Biochemist: The target is a DUF6913 domain-containing protein from Flavobacterium, possibly a single domain of it: MFLDYIKEFFVKKSLKNNLNNVKNEVFTSNIQTIGLVVDESKFRDSKALIKELVSYGITPEKIKNIAYRRKFKKKKTYSKPTFGKKNINWKGELTEPFLKEFIETEFDLLISYYDVENIALMMVTSKSKARFKVGFSSVNTRLNRWMFNTAMEEYKLFVSELFKYLKSIK

Our starting minibinder has 68 residues: PPPPELFLTPEGAEDMLKVLVRMAREAGYPATLEQARETVANPREKRELQRILRENGFPIVFLGEDDQ

Computed backbone of the complex, before any changes:
Amino acid sequence: MFLDYIKEFFVKKSLKNNLNNVKNEVFTSNIQTIGLVVDESKFRDSKALIKELVSYGITPEKIKNIAYRRKFKKKKTYSKPTFGKKNINWKGELTEPFLKEFIETEFDLLISYYDVENIALMMVTSKSKARFKVGFSSVNTRLNRWMFNTAMEEYKLFVSELFKYLKSIK
Amino acid sequence: PPPPELFLTPEGAEDMLKVLVRMAREAGYPATLEQARETVANPREKRELQRILRENGFPIVFLGEDDQ
Repeated sequence: MFLDYIKEFFVKKSLKNNLNNVKNEVFTSNIQTIGLVVDESKFRDSKALIKELVSYGITPEKIKNIAYRRKFKKKKTYSKPTFGKKNINWKGELTEPFLKEFIETEFDLLISYYDVENIALMMVTSKSKARFKVGFSSVNTRLNRWMFNTAMEEYKLFVSELFKYLKSIK
Repeated sequence: PPPPELFLTPEGAEDMLKVLVRMAREAGYPATLEQARETVANPREKRELQRILRENGFPIVFLGEDDQ
């Protein structure tokens, strides 16, 4: 019975921990490249989110970050590639070269950091060729494989829980 | 506050089921991936698996195709 195997596994793990007092070494994740799309209309601290990812061993140069802004203006200079509703045409096509490049990139992991359904953000997630997609459970559950129900402001918790599970799938 | 939950689609669950099978095999049990899939496909057994995992710090929710 599979359930019995899982129950017994946790019993044995508890007994082993009591009998073996050994320091654990941390192994690196198989995740190297990360796409990060953030709704910056609701969460402004993408730099802090990136910092958390780096703290788990991700190379900063391997993270590609793009931002959505509700009040996006084409003439305004942004510190990162930024898009709004104007960057999706009537046919649902992404119009900017950086968006096309982003969705065509086969990231190991795409983090879709938005918790409210938005057509432009959902189109990026849906069209992305990333191998593994994570996001929030408040967004259409057909878009991501893994979803968390954390609050957006709790980005440290989101990242810590994400890597807790990612380390297990090695 | 309560620990956050991880929601898995059927596709996202596959990787996690492989982990659970590996854990059981490393502990010496003859677990198979087919047994793990059958457990998640059965509503009663799925709820029990979710309970066991939650009690051990892994609050996972396995979504079915009807939940999407």

Where does it sit?

Structural biologist: Across two patches. The binder's first strand pairs with the target strand around Trp146, Met147 and Phe148, next to target Tyr165. Its helices gather around the target's N-terminal helix, including Phe2, Leu3, Ile6, Phe9 and Phe10. All structures and binding effects here are computed, not measured.

Biochemist: Take the best design so far as the reference each time. Tell me if E5Y+Q68H compromises binding.

Structural biologist: No, predicted binding is intact. In the binder's opening loop, tyrosine loses Glu5's side-chain hydrogen bond to target Asn149 but keeps the backbone bonds. At the other end, binder His68 touches target Thr141 as well as Arg142. With no net gain, neither change is kept.

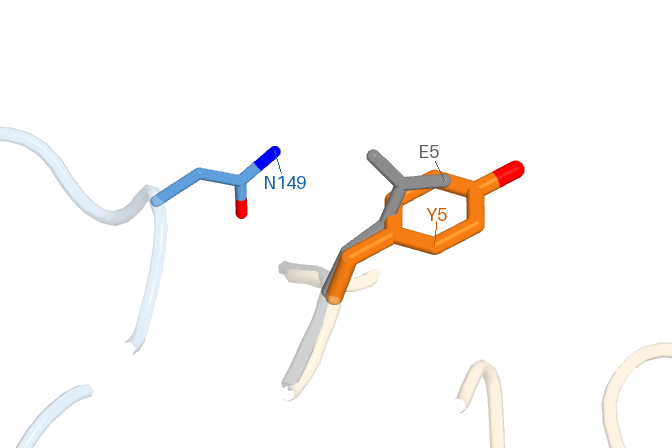
E5Y beside target Asn149, with the old side chain gray, the new one orange and the target blue. In every panel, a dashed line is a polar contact in that particular model; the text goes by what most predictions agree on, which may be fewer bonds.

Biochemist: Does F7Y favour binding or disfavour it?

Structural biologist: Neither, the prediction suggests, so Phe7 stays. Either ring on the binder strand lies against target Ser137, Met147 and Asn149, with the backbone paired to Met147. The added hydroxyl finds no new partner.

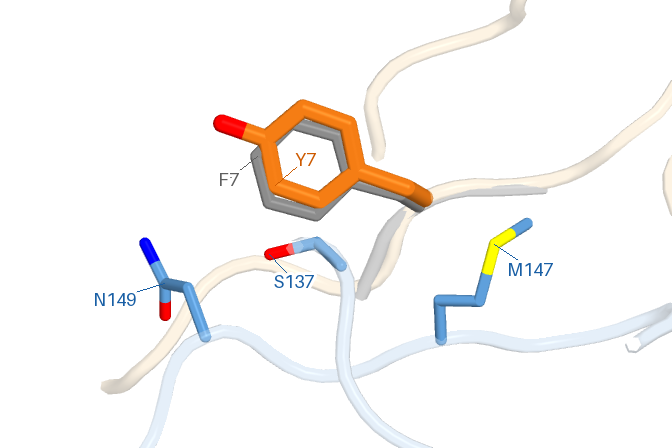
F7Y with target Ser137, Met147 and Asn149.

Biochemist: Is the L6R design worse at binding than the reference?

Structural biologist: Yes, it is predicted to be far worse. Leu6, on the binder strand, nestles among target Trp146, Phe148 and Tyr165. With arginine, the binder cannot be placed reliably, so its contacts are unknown. My inference is that this aromatic patch resists burying a long, charged side chain.

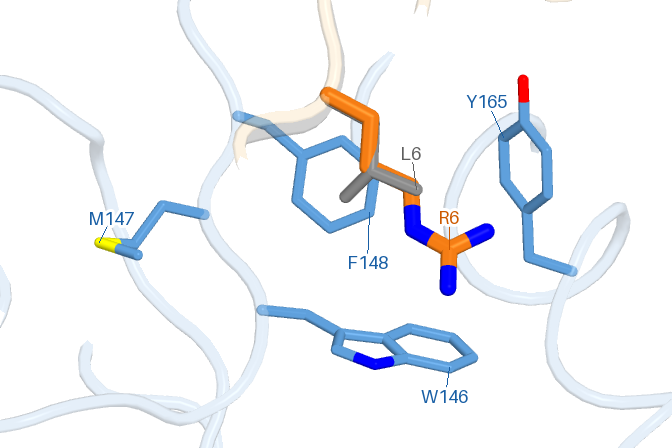
L6R with target Trp146, Met147, Phe148 and Tyr165.

Biochemist: Is binding preserved, improved or reduced following Y29K?

Structural biologist: Improved, as modelled. Binder Tyr29, in the loop after the first helix, rests on target Tyr5, Glu8 and Lys12. Lysine keeps the first two contacts and forms a salt bridge with Glu8, which plausibly helps. Binder Met23 and Ala27 also gain contact with target Phe10 and Phe9, respectively. This becomes the reference.

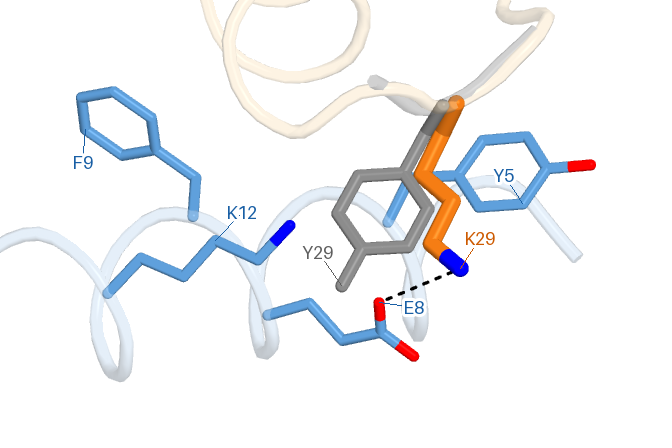
Y29K with target Tyr5, Glu8, Phe9 and Lys12.

Biochemist: Give me a call on L63W+D67N: keep, cut or indifferent?

Structural biologist: Cut; predicted binding worsens. In the binder's tail, Leu63 leans on target Thr141 and Asp67 grazes it, whereas neither replacement holds a stable contact. Distant interactions go too, including binder Gly12's hydrogen bond to target Trp146. I cannot divide the blame between the two changes.

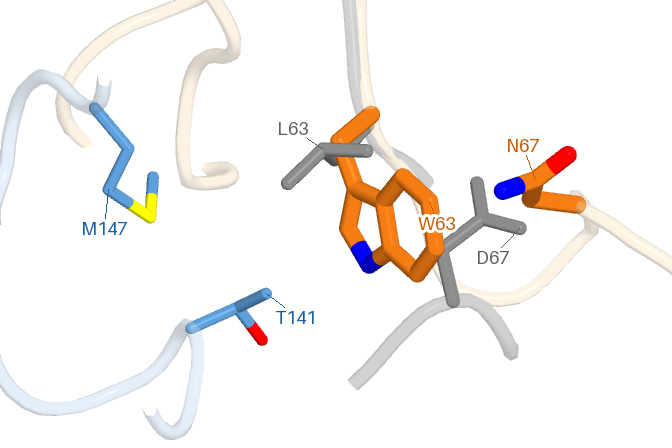
L63W+D67N with target Thr141 and Met147.

Biochemist: Tell me whether L49F compromises binding.

Structural biologist: Yes, it is expected to. Leu49, in the binder's third helix, meets target Leu3 and Ile6, and phenylalanine reaches Phe2 as well. But binder Leu20, Met23 and Ala27 lose their respective contacts with target Phe2, Phe10 and Phe9. The larger ring may gain its contact by displacing the binder's first helix.

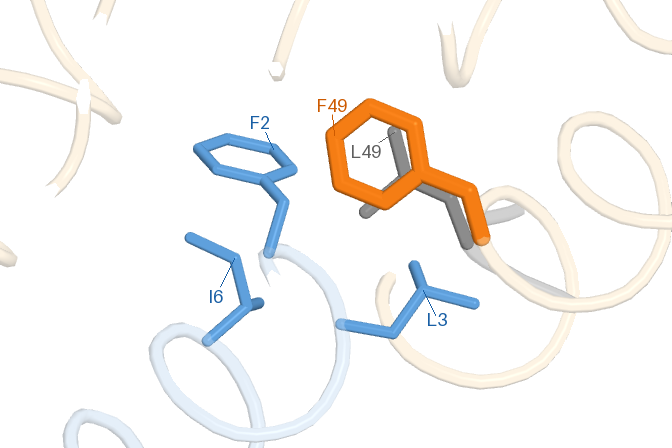
L49F with target Phe2, Leu3 and Ile6.

Biochemist: Does G12A favour binding or disfavour it?

Structural biologist: Disfavours it, in the model. Gly12, in the binder's first helix, hydrogen-bonds through its backbone to target Trp146. Alanine touches target Arg145 instead, while binder Thr9 loses its backbone pairing with Arg145 and binder Met16 leaves Trp146. There may be too little room even for a methyl group.

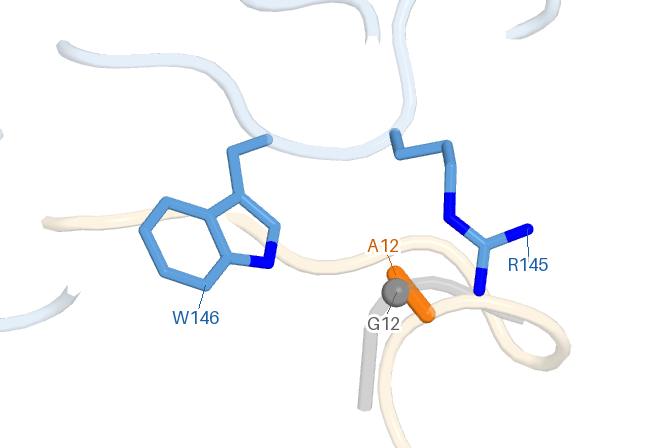
G12A with target Arg145 and Trp146.

Biochemist: Is the P4D design a poorer binder than the reference?

Structural biologist: Yes, by a large predicted margin. Pro4, in the binder's opening loop, fits against target Thr150, Leu157 and Glu161. Aspartate retains the Leu157 packing and adds a backbone hydrogen bond to target Asn149, but puts its negative charge near Glu161. Repulsion and lost packing probably outweigh the new bond.

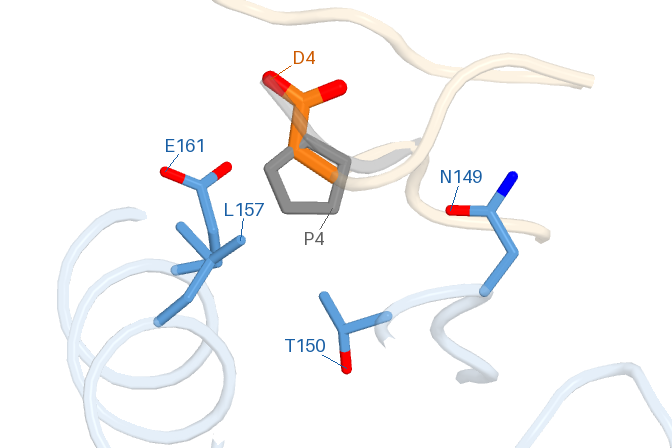
P4D with target Asn149, Thr150, Leu157 and Glu161.

Biochemist: Following L6A, is binding preserved, improved or reduced?

Structural biologist: Reduced, by the calculation. Binder Ala6 still touches target Phe148 and Tyr165 but no longer reaches Trp146. Together with the arginine design, this suggests the site needs both nonpolar character and enough bulk to fill it.

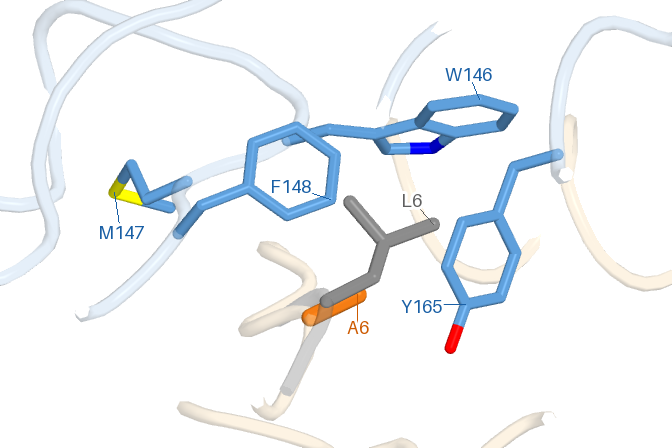
L6A with target Trp146, Met147, Phe148 and Tyr165.

Biochemist: Your call on P59Y: keep, cut or indifferent?

Structural biologist: Indifferent; computed binding is flat. Binder Pro59, in a loop, only brushes target Tyr165, while tyrosine makes a backbone hydrogen bond to it. An extra bond need not pay, perhaps because it replaces one with water. Proline stays.

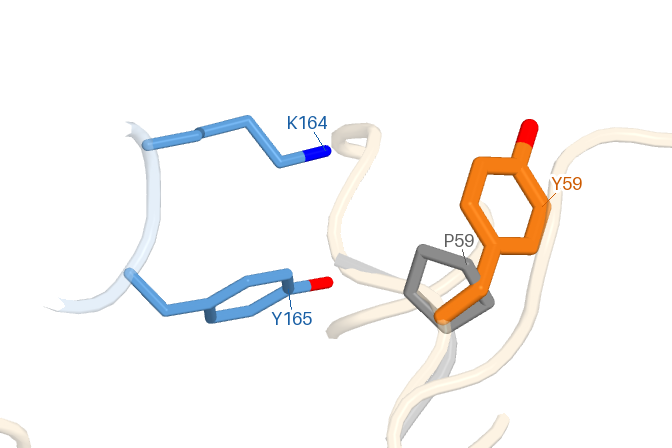
P59Y with target Lys164 and Tyr165.

Biochemist: Tell me if F7I+F58M compromises binding.

Structural biologist: It doesn't; it is predicted to strengthen it, and both changes join the reference. Binder Ile7 keeps phenylalanine's contacts and adds target Phe148; such beta-branched residues generally suit strands. In the loop after the binder's third helix, Phe58 lies against target Phe10, Lys164 and Tyr165, whereas methionine only skims the two rings.

Meanwhile, binder Asp15 gains a hydrogen bond to target Trp146 as binder Gly12 loses its own, and binder Thr9 loses its backbone pairing with target Arg145. Neither change can take the credit alone.

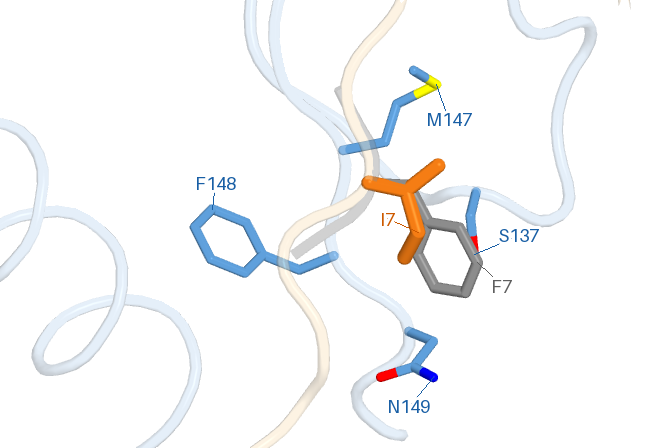
F7I with target Ser137, Met147, Phe148 and Asn149.

Biochemist: Is R22G favourable or unfavourable for binding?

Structural biologist: Unfavourable, says the prediction. Arg22, in the binder's first helix, hydrogen-bonds to the backbone of target Ser168 and lies against Lys170 despite their like charges. Glycine gives up both contacts, and binder Gly12 and Met16 replace Asp15 at target Trp146. The lost contacts and glycine's poor helix propensity probably cost more than relieving the repulsion saves.

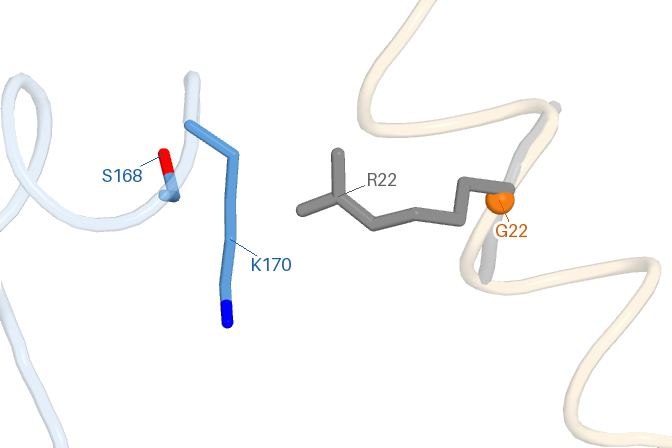
R22G with target Ser168 and Lys170.

Biochemist: On the current reference, does G12A make a worse binder?

Structural biologist: Yes, it is again predicted to be worse. Binder Gly12 now has only glancing contact with target Arg145 and Trp146. Alanine settles against Arg145, and binder Asp15 loses its hold on Trp146. In both settings, the methyl seems to disturb its neighbours' interactions.

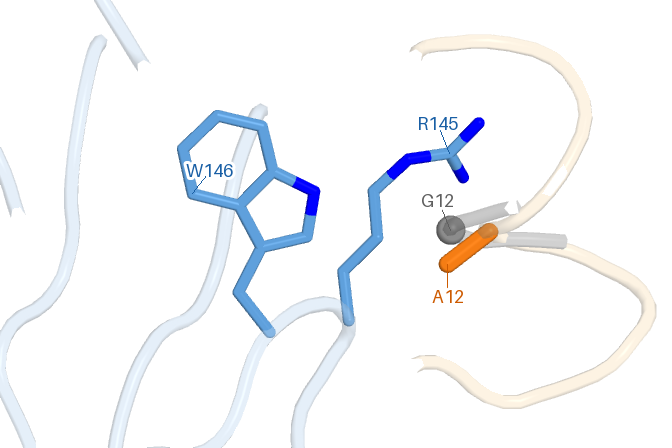
G12A beside target Arg145 and Trp146.

Biochemist: Does T9S leave binding preserved, improved or reduced?

Structural biologist: Improved, according to the model. Binder Thr9, just past the first strand, sits only loosely against the target in the reference. Serine restores backbone pairing and packing with target Arg145, and its hydroxyl bonds to that residue's backbone. Threonine makes these contacts in the starting design, so shedding its methyl may help specifically in this altered setting. We carry T9S forward.

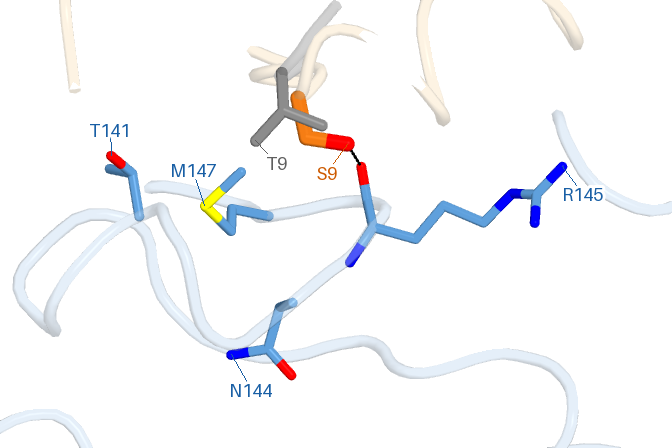
T9S with target Thr141, Asn144, Arg145 and Met147.

Biochemist: Keep, cut or indifferent on E26H?

Structural biologist: Indifferent; expected binding is level. Either residue at this spot in the binder's first helix scarcely reaches target Phe9. A salt bridge appears between binder Glu48 and target Lys7 without evident benefit, and the reference stands.

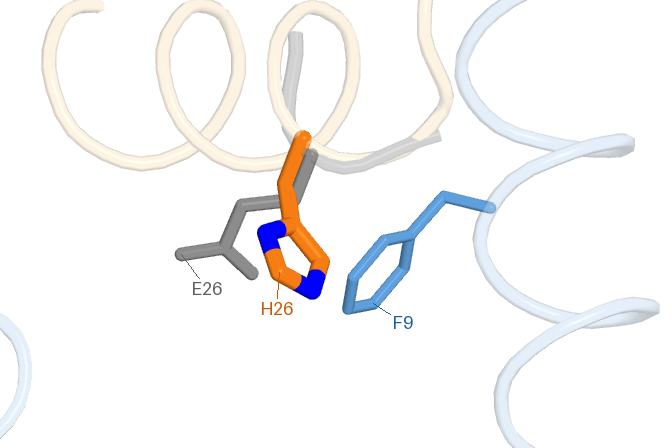
E26H with target Phe9.

Biochemist: Tell me if E48N compromises binding.

Structural biologist: No, modelled binding holds. Glu48, in the binder's third helix, rests on target Leu3, which asparagine hardly reaches. That contact seems dispensable, but nothing is gained, so Glu48 stays.

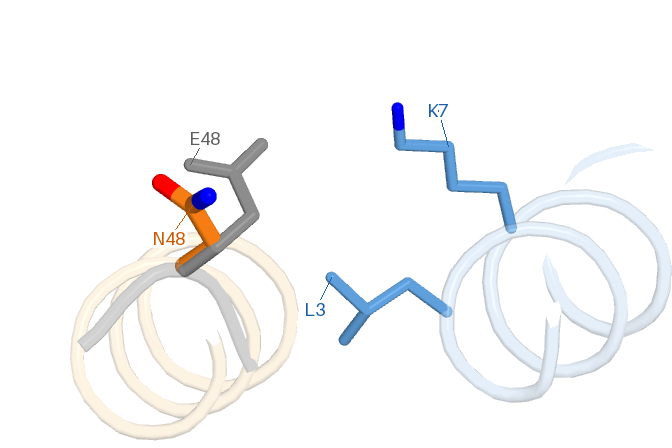
E48N with target Leu3 and Lys7.

Biochemist: Which design comes out best overall?

Structural biologist: F7I+T9S+Y29K+F58M, with a confidently modelled interface and far better predicted binding than the start: PPPPELILSPEGAEDMLKVLVRMAREAGKPATLEQARETVANPREKRELQRILRENGMPIVFLGEDDQ

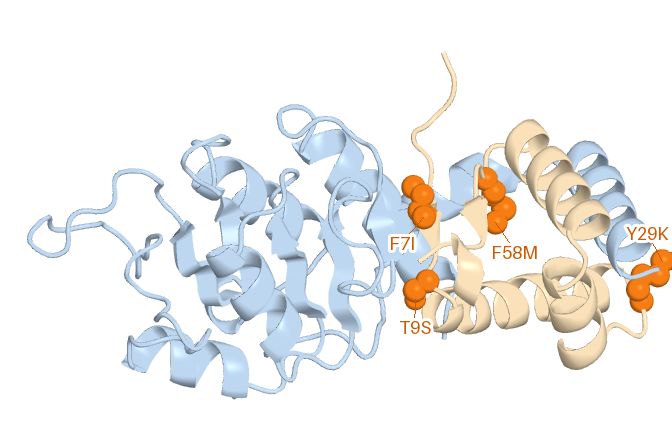
The final complex, with the target pale blue, the binder pale orange and the F7I+T9S+Y29K+F58M side chains as orange spheres.

Biochemist: So what does this target want from a binder?

Structural biologist: The predictions favour a paired strand with closely fitting nonpolar side chains: binder Leu6 among target Trp146, Phe148 and Tyr165, preceded by Pro4 against target Leu157. Binder Ile7 is favoured too, though only assessed alongside Met58. Beyond the strand they favour small binder residues, with Ser9 bonding to target Arg145 and Gly12 leaving room nearby.

At the target's N-terminal helix, they favour moderate hydrophobic bulk, as in binder Leu49, and binder Lys29 near target Glu8, although that salt bridge is absent from the final model. They also favour keeping binder Arg22, which reaches target Ser168.

They argue against arginine or alanine at binder position 6, aspartate at 4 beside target Glu161, extra bulk at 12 or 49, glycine at 22, and the L63W+D67N pair. A new contact tends not to help when it costs the surrounding ones.